Researcher: The binder covers a stretch of strands and adjoining loops on a CBM39 domain-containing protein from ants (Formicidae), a surface that mixes nonpolar, polar and charged side chains.

The target sequence, possibly one domain of the protein, is: MMERRLFTKSFLLAIFLLNIHEFCVAYTPPAATVEPLHPAGLRMSIPDERGITLVAYHIKINEDFDGLEAGHIAKDILNARNGRWTYQDGHTHLKRGDTIYYWIHADYQGGGYNLINQSYRVGDF

The starting design, an 84-residue minibinder, is: QRLSLADLRARTFRFDGKEYLSLQLGNGRGVASQDGDFSVVFDDDDDDDDDDVREFFRAAREVAKTAKSIAEALARVRAILEAQ

Backbone model:
């Protein structure tokens, strides 16, 4: 009778630990949709997901990253709009054959996660 | 216009066995590694006087080189702005 309380506490702890284990799902930001703009500019975006609170873009043009450096362009996006976390500028000049290198940081459920080693080649028209 | 701690966005993260510190203030973004590497980029459209932002990142670079950990680096870069 009295020993059931200790057994019950151990059982509840075991159930709790099992449930924590099932929530160990790694998040990785998806690759961006990259959109060269006319006459100039660049738009880069990822879809919103529940749990994202910030997205940071780090971008280099025609030069690959050496590790997790800041890049030629870097920007924190603090709010999703229309279901997407979007960086956009009107001044980046891009031409056919340019390569955009990037890495993305996202704050997700209180943790920081990165997608690295991404590139996009500006295509033929 | 005086920069304050509330203007700083700082975060730490772990990647590939290393810790990093990411800093954003005004038009500047910096990334430091636990090994003391530091890179910074500024938005090239600077219509405002941002000498205080550039001074902050100059000091943050020294912190990145001399801190013994990312936790120490974070505390010290926050202290740069707490002087007021």

How do they meet?

Modeller: Every structure and binding effect here comes from computational prediction, not laboratory measurement. On the binder's first strand, R9 and R11 form salt bridges with target D76, while F13 and F15 lie against target L68, as does Y20 from the second strand. The third and fourth strands cover the target around A70 and A74.

Researcher: If V31T were made in the binder, would binding suffer?

Modeller: Yes, predicted binding suffers badly. V31, on the third strand, rests against target A70, whereas threonine only grazes target H58, L68 and A70. It replaces a methyl with a hydroxyl, which probably suits this nonpolar contact poorly.

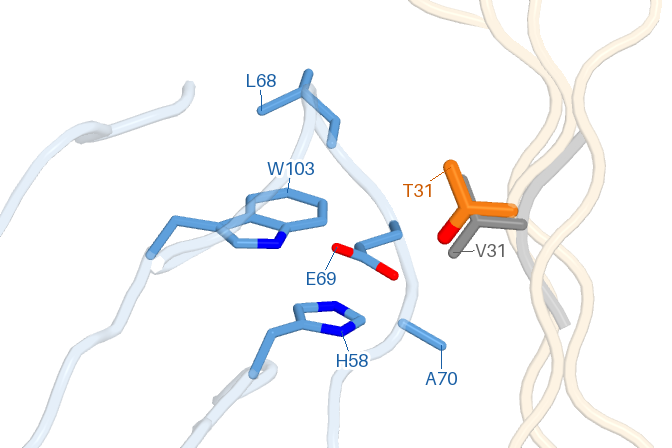
V31T, with the old side chain in gray, the new one in orange, and target H58, L68, E69, A70 and W103 in blue. These views use one predicted model apiece and draw its polar contacts as dashes; the text follows the consensus of the predictions, so the two can differ.

Researcher: Any binding penalty from D44L?

Modeller: Yes, a large predicted penalty. The binder's loop aspartate just brushes target H91. Leucine finds no stable partner, and the binder shifts on the target. So faint a contact hardly explains the loss.

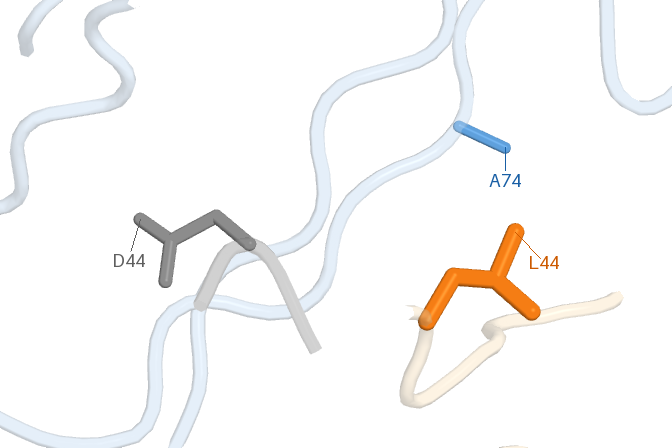
D44L near target A74, with the old binder laid onto the new pose.

Researcher: What's the binding verdict on S39N?

Modeller: Unfavorable: much weaker predicted binding. S39, on the fourth strand, touches target E69 and hydrogen-bonds to the backbone of A70. Asparagine keeps both, leans on A70 and also bonds to the target's G71 backbone, but binder F15 loses target N114. The longer side chain may disturb the fit elsewhere.

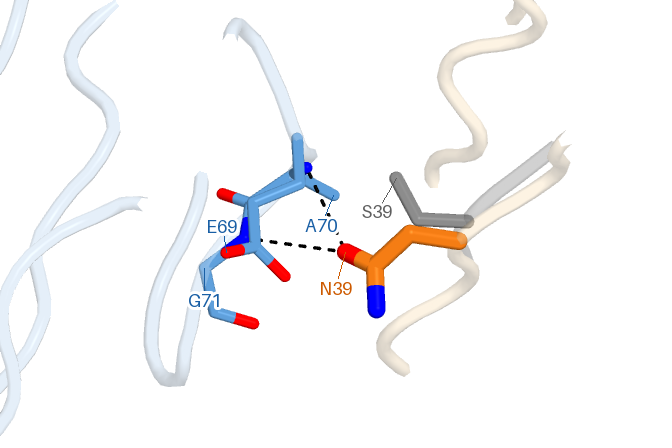
S39N with target E69, A70 and G71.

Researcher: Is F13W a gain-of-affinity mutation?

Modeller: Yes, predicted affinity improves, and this mutant becomes the baseline. Tryptophan keeps phenylalanine's contacts with target L68, H105 and N114 and also reaches W103, so its broader ring plausibly fills the patch better. Meanwhile, binder R11 trades target H105 for L54, and binder R29 settles against target D76.

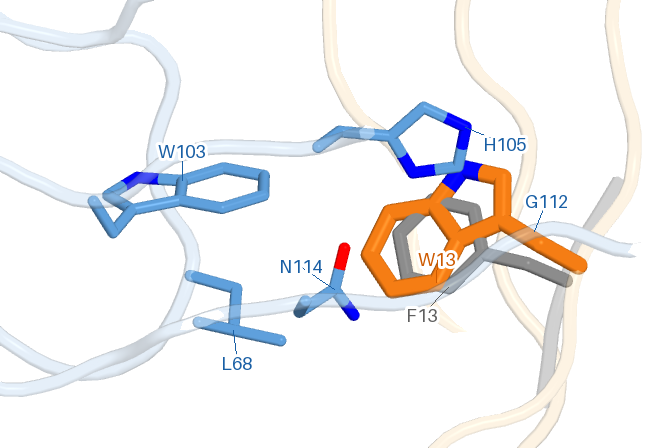
F13W with target L68, W103, H105, G112 and N114.

Researcher: Would binding suffer with V41P?

Modeller: Yes, severely, by prediction. In the baseline, this fourth-strand valine lies along target G71, H72, I73 and A74. With proline, the binder cannot be placed reliably. Proline lacks a backbone amide hydrogen and restricts the chain's shape, so it may distort the strand.

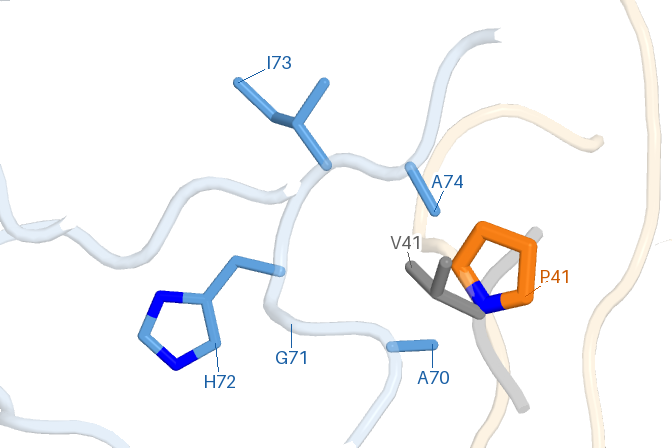
V41P with target A70, G71, H72, I73 and A74.

Researcher: Does R14E carry a binding penalty?

Modeller: Yes, a heavy one is predicted. This first-strand arginine only skims target G112, and glutamate makes no lasting contact. The binder moves: its R9 loses the salt bridge to target D76, its W13 leaves target L68, and its V41 leaves target I73. Reversing the charge may change how the whole strand sits.

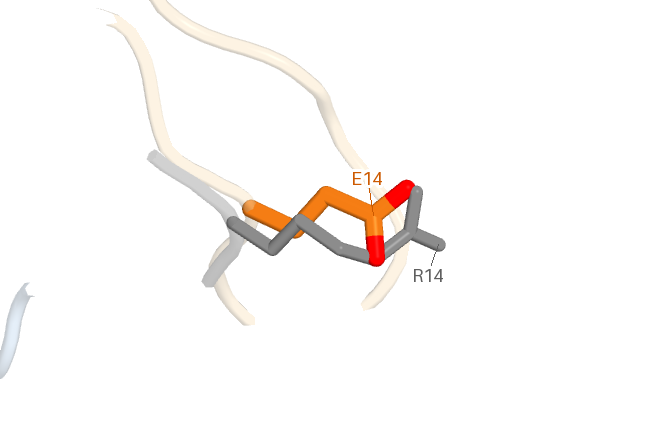
R14E, with no target residue close enough to be drawn.

Researcher: What's the verdict on F15W?

Modeller: Unfavorable: computed binding is far weaker. Phenylalanine spans target L68, N114 and I116, whereas tryptophan meets G67 and L68. Salt bridges from binder R9 to target D76 and binder R11 to target D107 disappear, as does binder R29's contact with target H58. The larger ring seems not to fit beside N114 and I116.

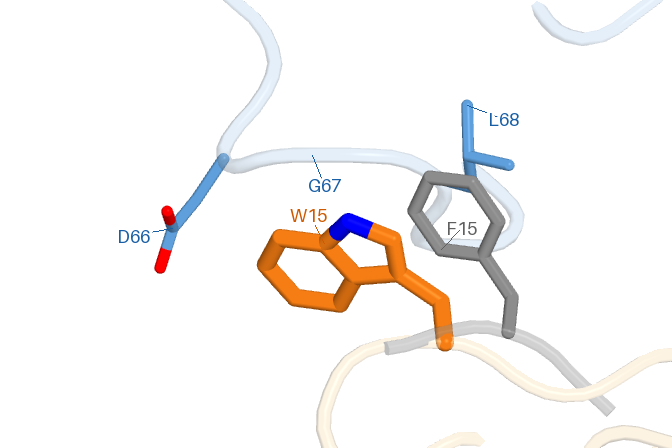
F15W with target D66, G67 and L68, the old binder laid onto the new pose.

Researcher: Does V40A gain affinity?

Modeller: No, it sharply reduces predicted affinity. This fourth-strand valine scarcely meets target A70, yet the mutant has no dependable placement. Contacts don't explain that, though valine favors strands more than alanine does and may support the binder's fold.

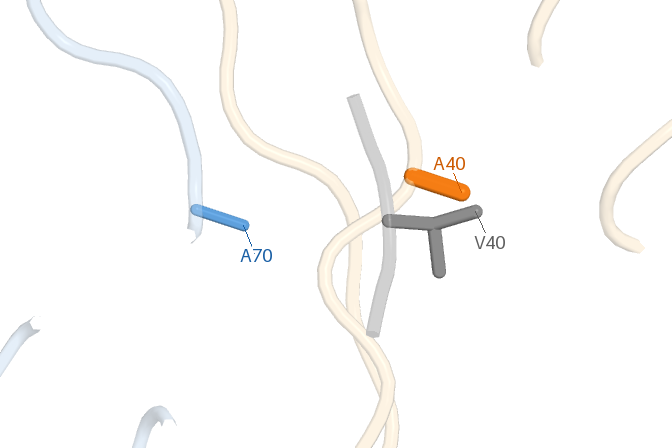
V40A near target A70, with the mutant laid onto the earlier design's pose.

Researcher: If W13Y were made, would binding suffer?

Modeller: Yes, modelled binding drops steeply. Tyrosine retains target H105 and N114 but gives up L68 and W103. Binder R29 and V41 also lose packing against target D76 and I73 respectively, although binder D45 gains a hydrogen bond to target H91. The hydroxyl may keep the ring from settling on the nonpolar part of the patch.

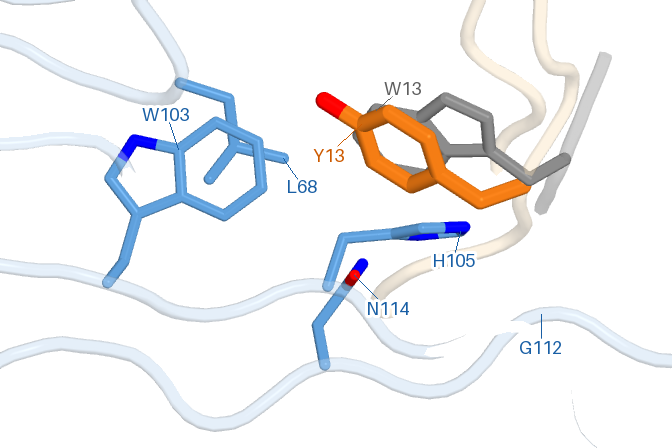
W13Y with target L68, W103, H105, G112 and N114.

Researcher: Any binding penalty from F15Q?

Modeller: None; it's a predicted bonus, and the baseline now carries F13W and F15Q. Glutamine still lies against target L68 and I116, and it hydrogen-bonds to N114, where phenylalanine only packed. A slim side chain with an amide tip appears to suit this partly polar spot. Binder R11 also returns from target L54 to hydrogen-bond with H105, and binder W13 picks up target G112.

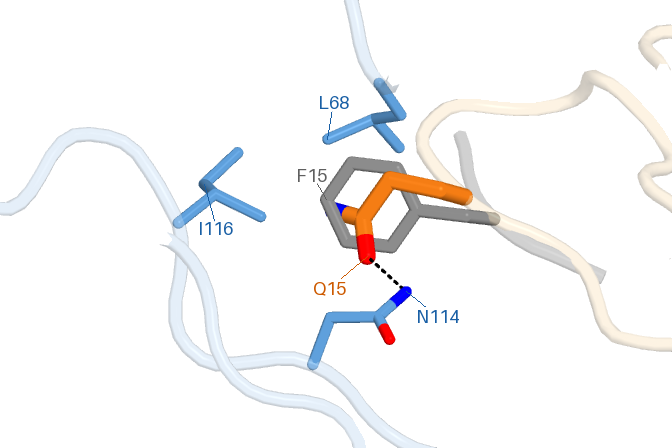
F15Q with target L68, N114 and I116.

Researcher: What's the binding verdict on V41Y?

Modeller: Unfavorable: binding is expected to be much weaker. In this baseline, valine sits on target H72 and A74, while tyrosine covers G71 and H72. Binder V31 gains target E69, but binder Q15 loses target I116. The ring is probably too bulky for valine's place.

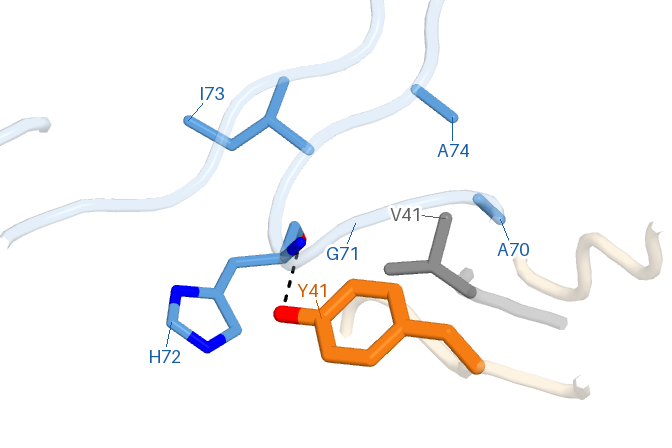
V41Y with target A70, G71, H72, I73 and A74.

Researcher: Is Y20F a gain-of-affinity mutation?

Modeller: No, predicted affinity falls a long way. The second-strand tyrosine rests on target L68, and without its hydroxyl the binder's position becomes uncertain. That suggests the hydroxyl matters, but no hydrogen bond to the target accounts for it.

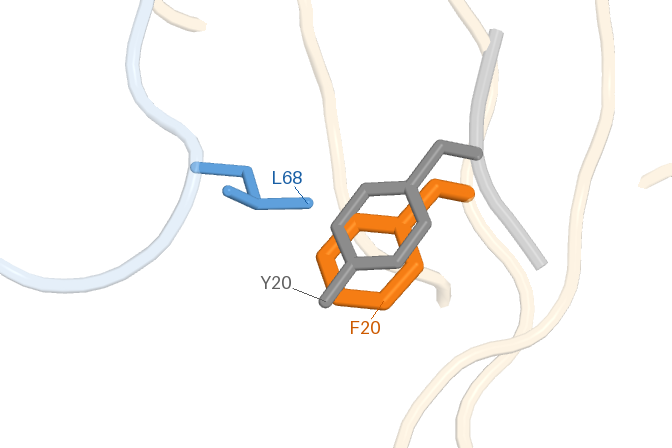
Y20F with target L68.

Researcher: Would binding suffer with Y20K?

Modeller: Yes, predicted binding suffers greatly, again with no trustworthy placement. A flexible, charged lysine is probably a poor substitute for a ring against target L68. Since phenylalanine also fares badly, the position may need both ring and hydroxyl.

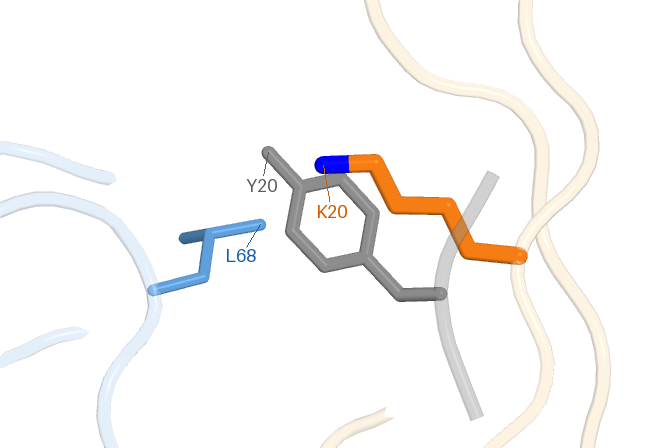
Y20K with target L68.

Researcher: Is there a penalty for going back with W13F?

Modeller: None to speak of is predicted, and no bonus either, so the baseline keeps W13. Phenylalanine now touches the same target residues as tryptophan: L68, W103, H105, G112 and N114. Binder R11 does lose its hydrogen bond to target H105. With Q15 in the binder, the smaller ring reaches W103, which may be why tryptophan's earlier advantage fades.

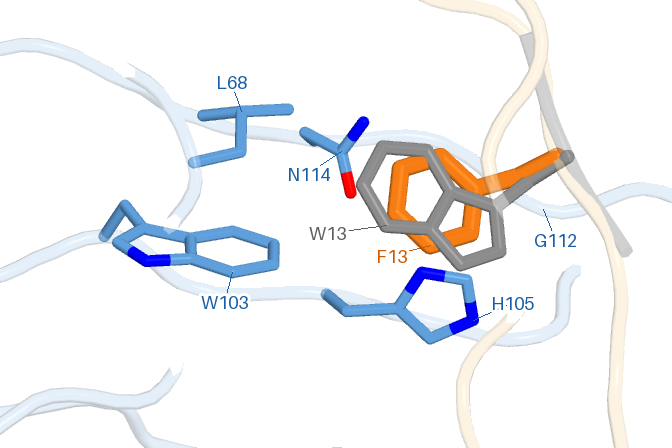
W13F with target L68, W103, H105, G112 and N114.

Researcher: What's the verdict on D43E?

Modeller: Indifferent: no real change in predicted binding, and D43 stays. Either acid in this binder loop forms a salt bridge with target K75. The loop and the lysine are presumably flexible enough to absorb the extra length.

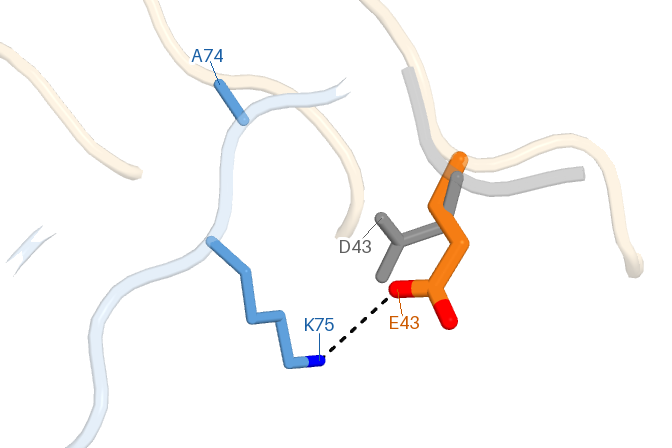
D43E with target A74 and K75.

Researcher: Does R29K gain affinity?

Modeller: No, it greatly reduces computed affinity. In the baseline, this third-strand arginine hydrogen-bonds to the backbone of target A74 and lies against A74 and K75, despite K75's like charge. Lysine keeps the A74 packing, touches target H58 and forms a salt bridge with D76. Binder R11 and D45 also gain contact with target L54 and H91 respectively. The lost backbone bond may outweigh these gains, but the contacts don't settle it.

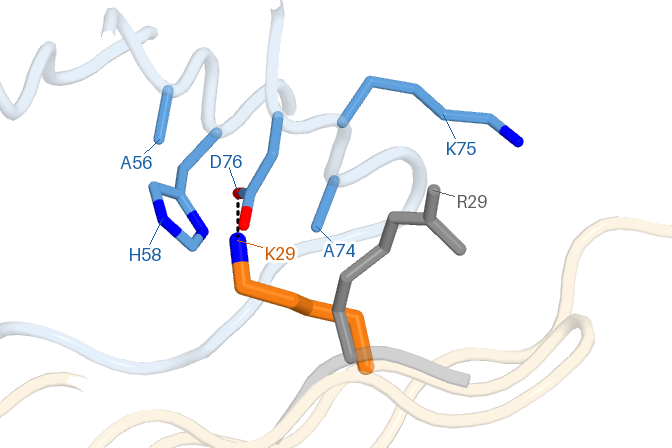
R29K with target A56, H58, A74, K75 and D76.

Researcher: Which design is best overall?

Modeller: The one carrying F13W and F15Q. It is predicted to bind far better than the start, with a confidently modelled interface.

Its sequence is: QRLSLADLRARTWRQDGKEYLSLQLGNGRGVASQDGDFSVVFDDDDDDDDDDVREFFRAAREVAKTAKSIAEALARVRAILEAQ

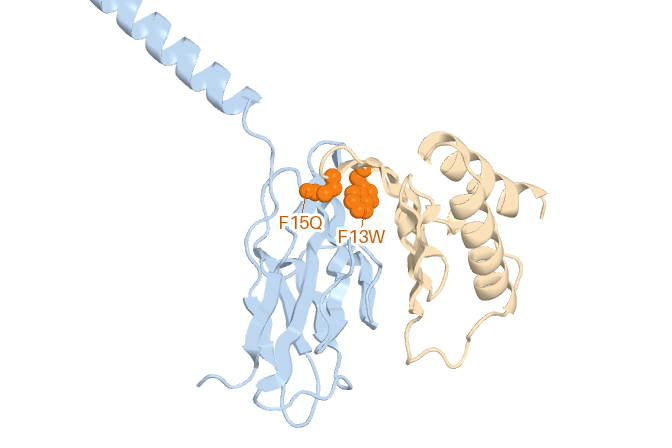
The final complex, with the target in pale blue, the binder in pale orange, and side chains that differ from the start as orange spheres.

Researcher: What does this target want from a binder?

Modeller: The predictions favor a cluster around target L68. Binder position 13 suits an aromatic ring that also reaches target W103: tryptophan, or phenylalanine when Q15 is present. Position 15 suits glutamine, bonding to target N114 while touching I116, and position 20 suits tyrosine.

Along target E69 to A74, they favor compact binder side chains, namely V31, S39 and V41, with arginine at 29 bonding to the target backbone. Binder R9 and R11 pair with target D76, and either acid at 43 pairs with target K75.

They disfavor tyrosine at binder position 13, extra bulk at 15, 39 or 41, threonine at 31, proline at 41 and lysine at 29, even where new contacts appear. They also favor keeping binder R14, V40 and D44, which hardly meet the target but whose replacements here are all predicted to be costly.